Designing a minibinder for CutA

The target is the cation tolerance protein CutA from Verrucomicrobiota.

Target sequence: MHDTLLIGWTTVDSEAVAQRLASGLVATRLAACVQIDASVQSVYRWEGAVQSASEWRLMVKFSAARSAELLAYIEAQHPYDVPEWVVVRAEQVAPAYLKWALGESE

Starting binder sequence: NKEKIRKAKREFKELYREAVFILIELRMEFEDSDEVSKAVSEFASIAYELYSELYSLDDVEEMKKVIKKLKKLLKDIEKYAEEAYENQ

All the structures below, and the binding outcomes drawn from them, are computed rather than measured.

1. After Val20Arg and Tyr51Asn, does the binder hold the target more or less avidly than the baseline, the best design so far? Prediction: Much less avidly, it seems. In the starting design, Val20 in the first helix rests on target Ala72, Tyr73 and Ala76, while Tyr51 in the second helix hydrogen-bonds to target Glu75. The variant has no reliable pose. A long, charged arginine may fit poorly on that largely nonpolar patch, and asparagine may fall short of Glu75, but the effects cannot be separated.

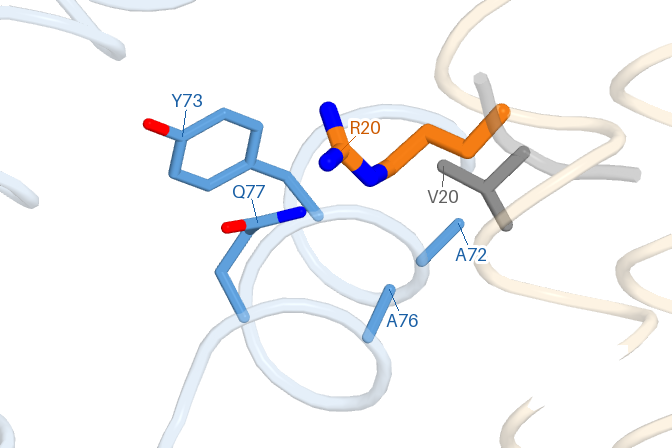
Val20Arg beside target Ala72, Tyr73, Ala76 and Gln77, with the old side chain gray, the new one orange and target residues blue. Here and below, any dashes link polar atoms that lie close in one sampled model; the discussion ignores those that don't recur across predictions.

2. A colleague thinks the Ser37Glu variant binds more poorly than the baseline. Is that so? Prediction: No, binding is comparable. Ser37, in the second helix, only grazes target Arg66, whereas glutamate forms a salt bridge with it. Meanwhile, binder Lys13 loses its hydrogen bonds to the backbone of target His78 and Tyr80, which may offset the gain. The starting design remains the baseline.

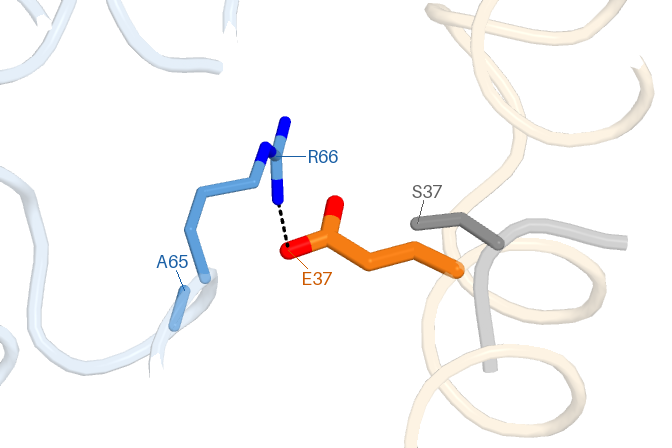
Ser37Glu with target Ala65 and Arg66.

3. How would binding shift if the binder took on Arg17Gln, Glu31Gly and Lys68Glu? Prediction: It would likely weaken sharply. In the baseline, Arg17 in the first helix lies against target Ala76 and hydrogen-bonds to its backbone. Glu31, in a loop, forms a salt bridge with target Arg29, and Lys68, in the third helix, has no lasting contact. The variant cannot be placed with confidence. Shortening Arg17 and removing the charge of Glu31 are both plausible causes.

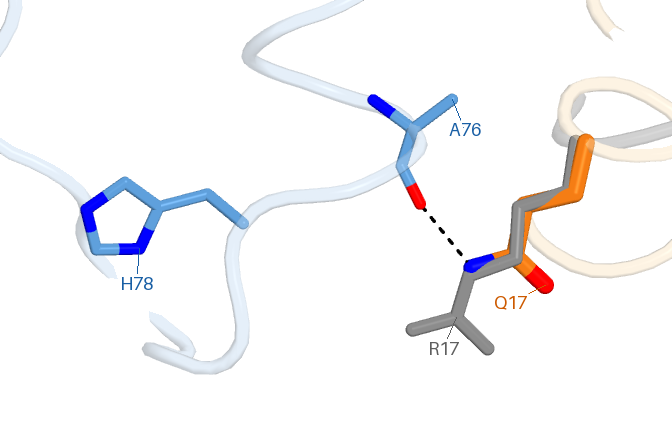
Arg17Gln with target Ala76 and His78.

4. After Ile24Leu and Ser41Tyr, does the binder bind more or less avidly? Prediction: Less avidly, it seems. Ile24 in the first helix sits against target Thr28 and Tyr73, and Ser41 in the second brushes target Ala65 and Ala68. No dependable pose emerges for the variant. Leucine branches differently and may fit less well, or tyrosine may crowd the target helix.

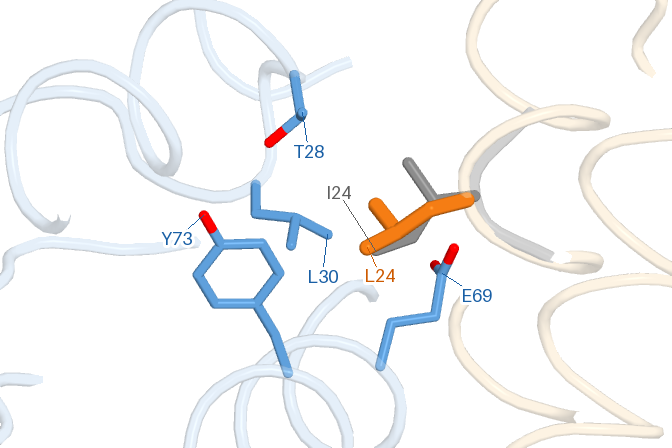
Ile24Leu with target Thr28, Leu30, Glu69 and Tyr73.

5. Is it true, as a colleague thinks, that the variant with Arg6Glu, Lys7Gln and Tyr51Arg binds more poorly than the baseline? Prediction: No, it binds more strongly. Positions 6 and 7, in the first helix, make no steady target contact before or after. Arg51 still lies against target Glu75, but trades the tyrosine's hydrogen bond for a salt bridge and also reaches the backbone of target Asp81. Binder Ser37 gains a hydrogen bond to target Arg66, while Lys13 loses its backbone bonds. A positive charge plausibly suits this acidic patch, though its contribution is not isolated. All three replacements enter the baseline.

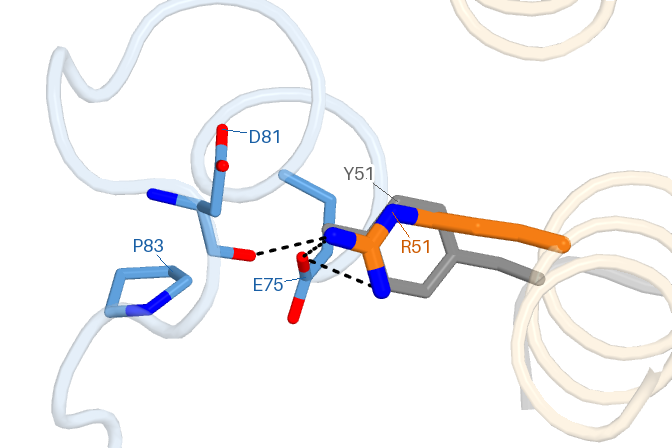
Tyr51Arg with target Glu75, Asp81 and Pro83.

6. How would binding shift with Met28Ile, Arg51Asp and Tyr55His? Prediction: It would likely weaken greatly. Binder Met28, in the first helix, leans on target Thr28, and Tyr55, in the second, just reaches target Asp81. The variant's pose is uncertain. Aspartate would replace the Arg51 salt bridge with a negative charge near target Glu75 and Asp81, so repulsion is a reasonable guess, though the other replacements may contribute.

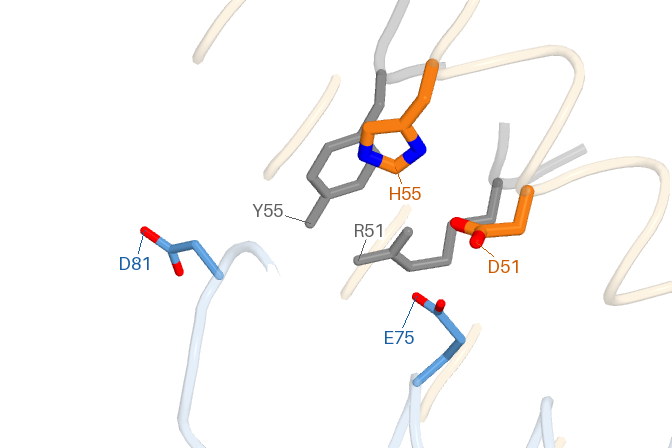
Arg51Asp and Tyr55His with target Glu75 and Asp81.

7. After Ala44Phe and Ser45Phe, is binding more or less avid? Prediction: Less avid, it seems. In the second helix, Ala44 fits against target Ala68 and Glu69, while Phe44 shifts to Glu69 and Ala72. Phe45 loses the serine's faint contact with Ala68. Binder Lys13 and Tyr16 gain hydrogen bonds, but Tyr16 leaves target Ala72, Val40 leaves target Glu69, and Ser37 loses its bond to target Arg66. The added bulk may disturb the close fit between the helices.

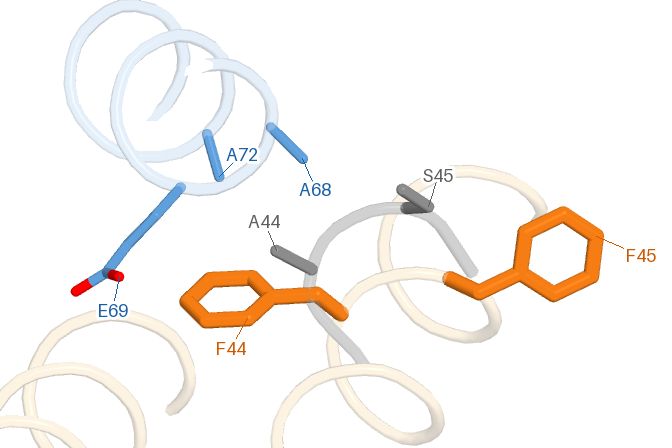
Ala44Phe and Ser45Phe with target Ala68, Glu69 and Ala72.

8. A colleague expects the variant with Tyr48Arg and Arg51Gln to bind more poorly than the baseline. Do you agree? Prediction: Yes, it binds far more poorly. Tyr48, in the second helix, lies against target Leu71 and Glu75. The variant yields no trustworthy pose. Moving the positive charge back one helical turn apparently cannot stand in for Arg51, or arginine may be too large for position 48.

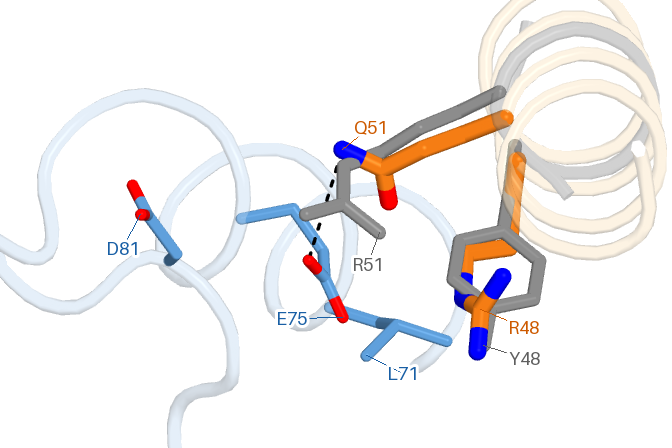
Tyr48Arg and Arg51Gln with target Leu71, Glu75 and Asp81.

9. How would binding shift with Lys13Ala alone? Prediction: It would likely weaken a great deal. Lys13, in the first helix, only skims target Ala76 and His78 in this baseline, yet without it the binder has no reliable pose. Such light contacts do not explain the loss. In several other models the lysine bonds to the backbone of the His78 loop, which alanine's side chain cannot do.

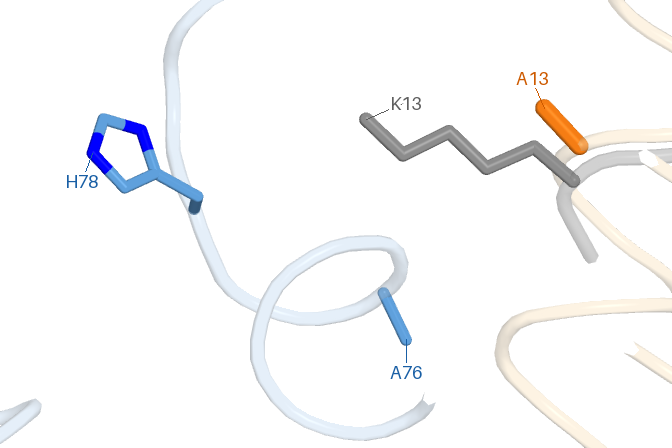
Lys13Ala with target Ala76 and His78.

10. After Leu23Met, Glu31Met and Asp34Asn, does the binder bind more or less avidly? Prediction: Much less avidly, it seems. Leu23 in the first helix scarcely meets target Glu69, and Asp34 in the second has no persistent contact. Methionine at 31 cannot keep the salt bridge to target Arg29, making it the likeliest cause, but the variant has no dependable pose to support this.

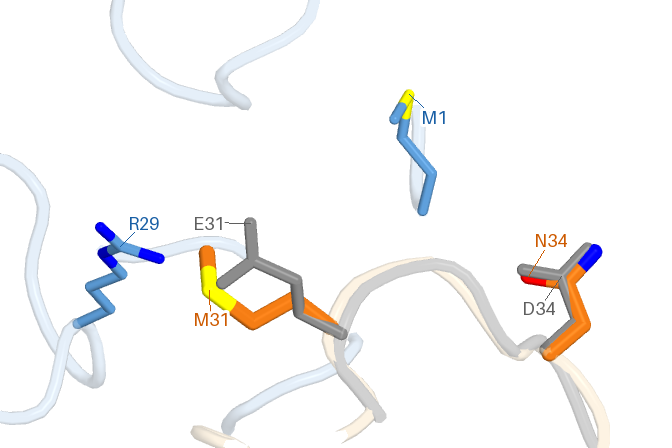
Glu31Met and Asp34Asn with target Met1 and Arg29, the variant laid onto the earlier design's pose.

11. Is a colleague correct that the Tyr48Ser variant binds more poorly than the baseline? Prediction: No, it binds far more strongly. Serine gives up the ring's packing on target Leu71 and Glu75 and hydrogen-bonds to Glu75 instead. Binder Tyr16 also gains a hydrogen bond to Glu75, and Tyr55 settles against target Asp81. This replacement acts alone, and the smaller side chain may let its neighbors seat better. Ser48 joins the baseline.

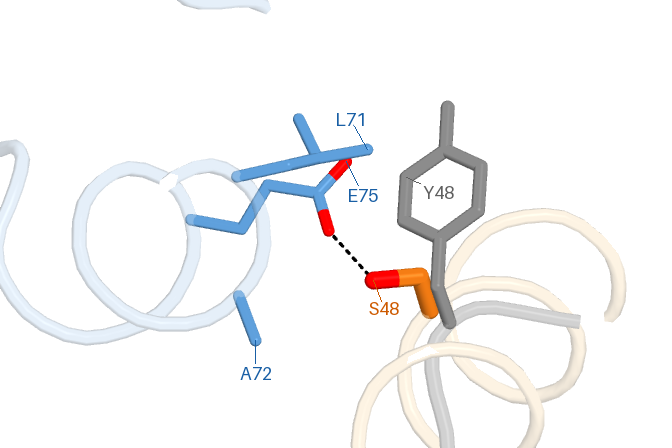
Tyr48Ser with target Leu71, Ala72 and Glu75.

12. How would binding shift if the binder took on Ala8Leu and Tyr80Phe? Prediction: It would probably not shift. These positions, in the binder's first and third helices, make no steady target contact before or after, so the added hydrophobicity has nothing to act on at the interface. The baseline stays as it is.

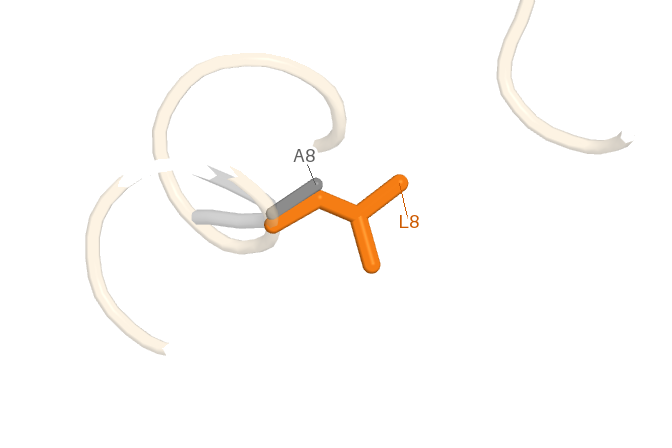
Ala8Leu, with no target residue close enough to be drawn.

13. After Tyr16Lys, Leu23Tyr and Ser48Ile, is binding more or less avid? Prediction: Apparently neither; it looks unchanged. Lys16, in the first helix, keeps the contacts with target Ala72 and Ala76 and swaps a hydrogen bond to target Glu75 for a salt bridge. Tyr23 remains marginal. Ile48 exchanges the serine's hydrogen bond for packing on target Ala68, Leu71 and Ala72. Binder Tyr55 gains hydrogen bonds to target Asp81, while Val20 and Ile24 lose some packing. Gains and losses may cancel, and the baseline stands.

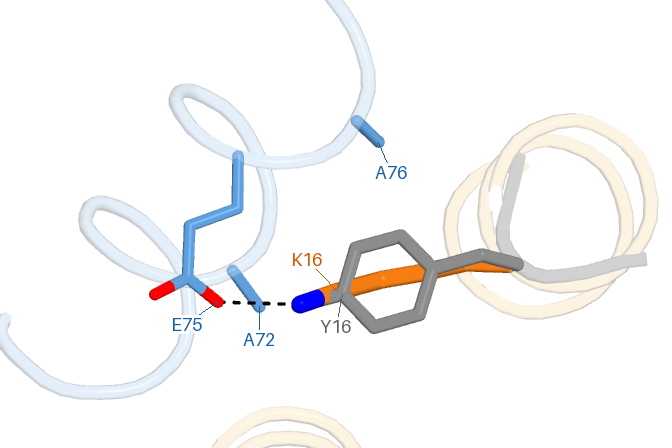
Tyr16Lys with target Ala72, Glu75 and Ala76.

14. A colleague suspects that Lys13Arg, Val40Tyr and Ser48His together bind more poorly than the baseline. Is that so? Prediction: Yes, binding is weaker. Lys13 bonds to the backbone of target His78 here, and arginine extends this to target Pro79 and Tyr80, adding a salt bridge with Asp81. Tyr40, in the second helix, keeps the contact with target Glu69 and bonds to its backbone. His48 retains the bond to target Glu75 and touches Leu71. However, binder Tyr16, Val20 and Ile24 lose packing on target Ala72, Tyr73 and Thr28, respectively. Larger side chains may gain polar contacts at the expense of the central fit.

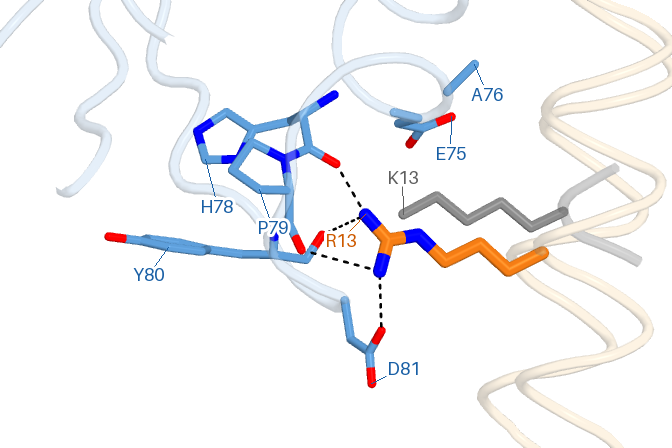
Lys13Arg with target Glu75, Ala76, His78, Pro79, Tyr80 and Asp81.

15. How would binding shift with Glu31Leu and Arg51Ala? Prediction: It would likely weaken sharply. Leu31 rests on target Thr28 and Arg29 but forfeits the salt bridge, and Ala51 keeps none of the arginine's contacts with target Glu75 and Asp81. Binder Val20 and Ile24 also lose packing. Charge pairs vanish at both ends of the interface, and either loss could be responsible.

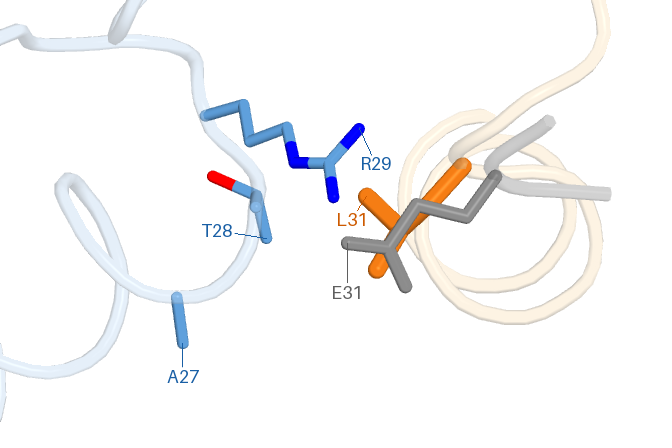
Glu31Leu with target Ala27, Thr28 and Arg29, the old binder laid onto the new pose.

16. After Tyr16Leu and Met28Leu, does the binder bind more or less avidly? Prediction: More avidly, it seems. Leu16 stays against target Glu75 and Ala76, giving up the tyrosine's hydrogen bond and its contact with target Ala72. Leu28 lies on target Arg29 rather than Thr28. Binder Val20 and Ile24 shed some packing, and Arg51 loses its salt bridge while still touching Glu75. These contacts do not explain the improvement, though leucine's preference for helices might help. Both replacements are kept.

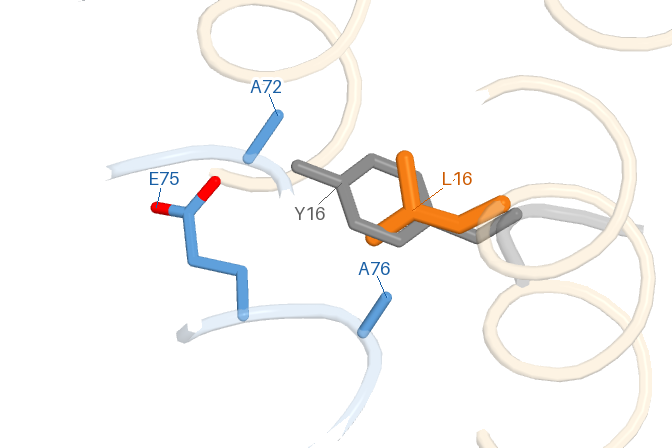
Tyr16Leu with target Ala72, Glu75 and Ala76.

The best design overall is variant 16, carrying Arg6Glu, Lys7Gln, Tyr16Leu, Met28Leu, Tyr48Ser and Tyr51Arg. Its interface is modelled with confidence, and it is predicted to bind far better than the starting design.

Final binder sequence: NKEKIEQAKREFKELLREAVFILIELRLEFEDSDEVSKAVSEFASIASELRSELYSLDDVEEMKKVIKKLKKLLKDIEKYAEEAYENQ

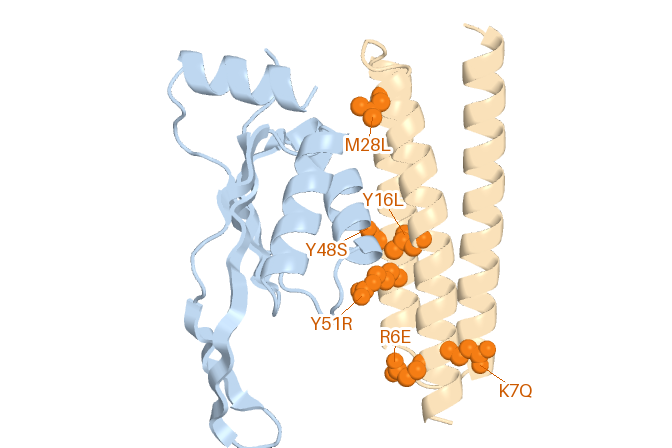
The whole final complex, with the target pale blue, the binder pale orange and side chains that differ from the start as orange spheres.

The predictions favor a binder whose first two helices fit closely against the target helix running from Ala65 to Gln77. At the center, they favor moderate nonpolar side chains, binder Leu16, Val20 and Ile24, over target Ala76, Ala72, Tyr73 and Thr28, with compact Val40 and Ala44 beside target Glu69 and Ala68. Position 48 does best with serine facing target Glu75, although isoleucine is tolerated alongside other replacements.

Around this center, they favor long, positive side chains: binder Lys13 and Arg17 for the backbone at target His78 and Ala76, and Arg51 for target Glu75 and Asp81. At the other end, binder Glu31 pairs with target Arg29, and Arg27, never varied, pairs with target Glu69.

The predictions argue against trimming Lys13 to alanine, giving up Arg51 or the negative charge at 31, and placing aromatic rings at 40, 41, 44, 45 or 48. Only the evidence for Lys13Ala and Tyr48Ser comes from single replacements, so the other cautions are less certain. Throughout, extra salt bridges and hydrogen bonds do not by themselves improve predicted binding.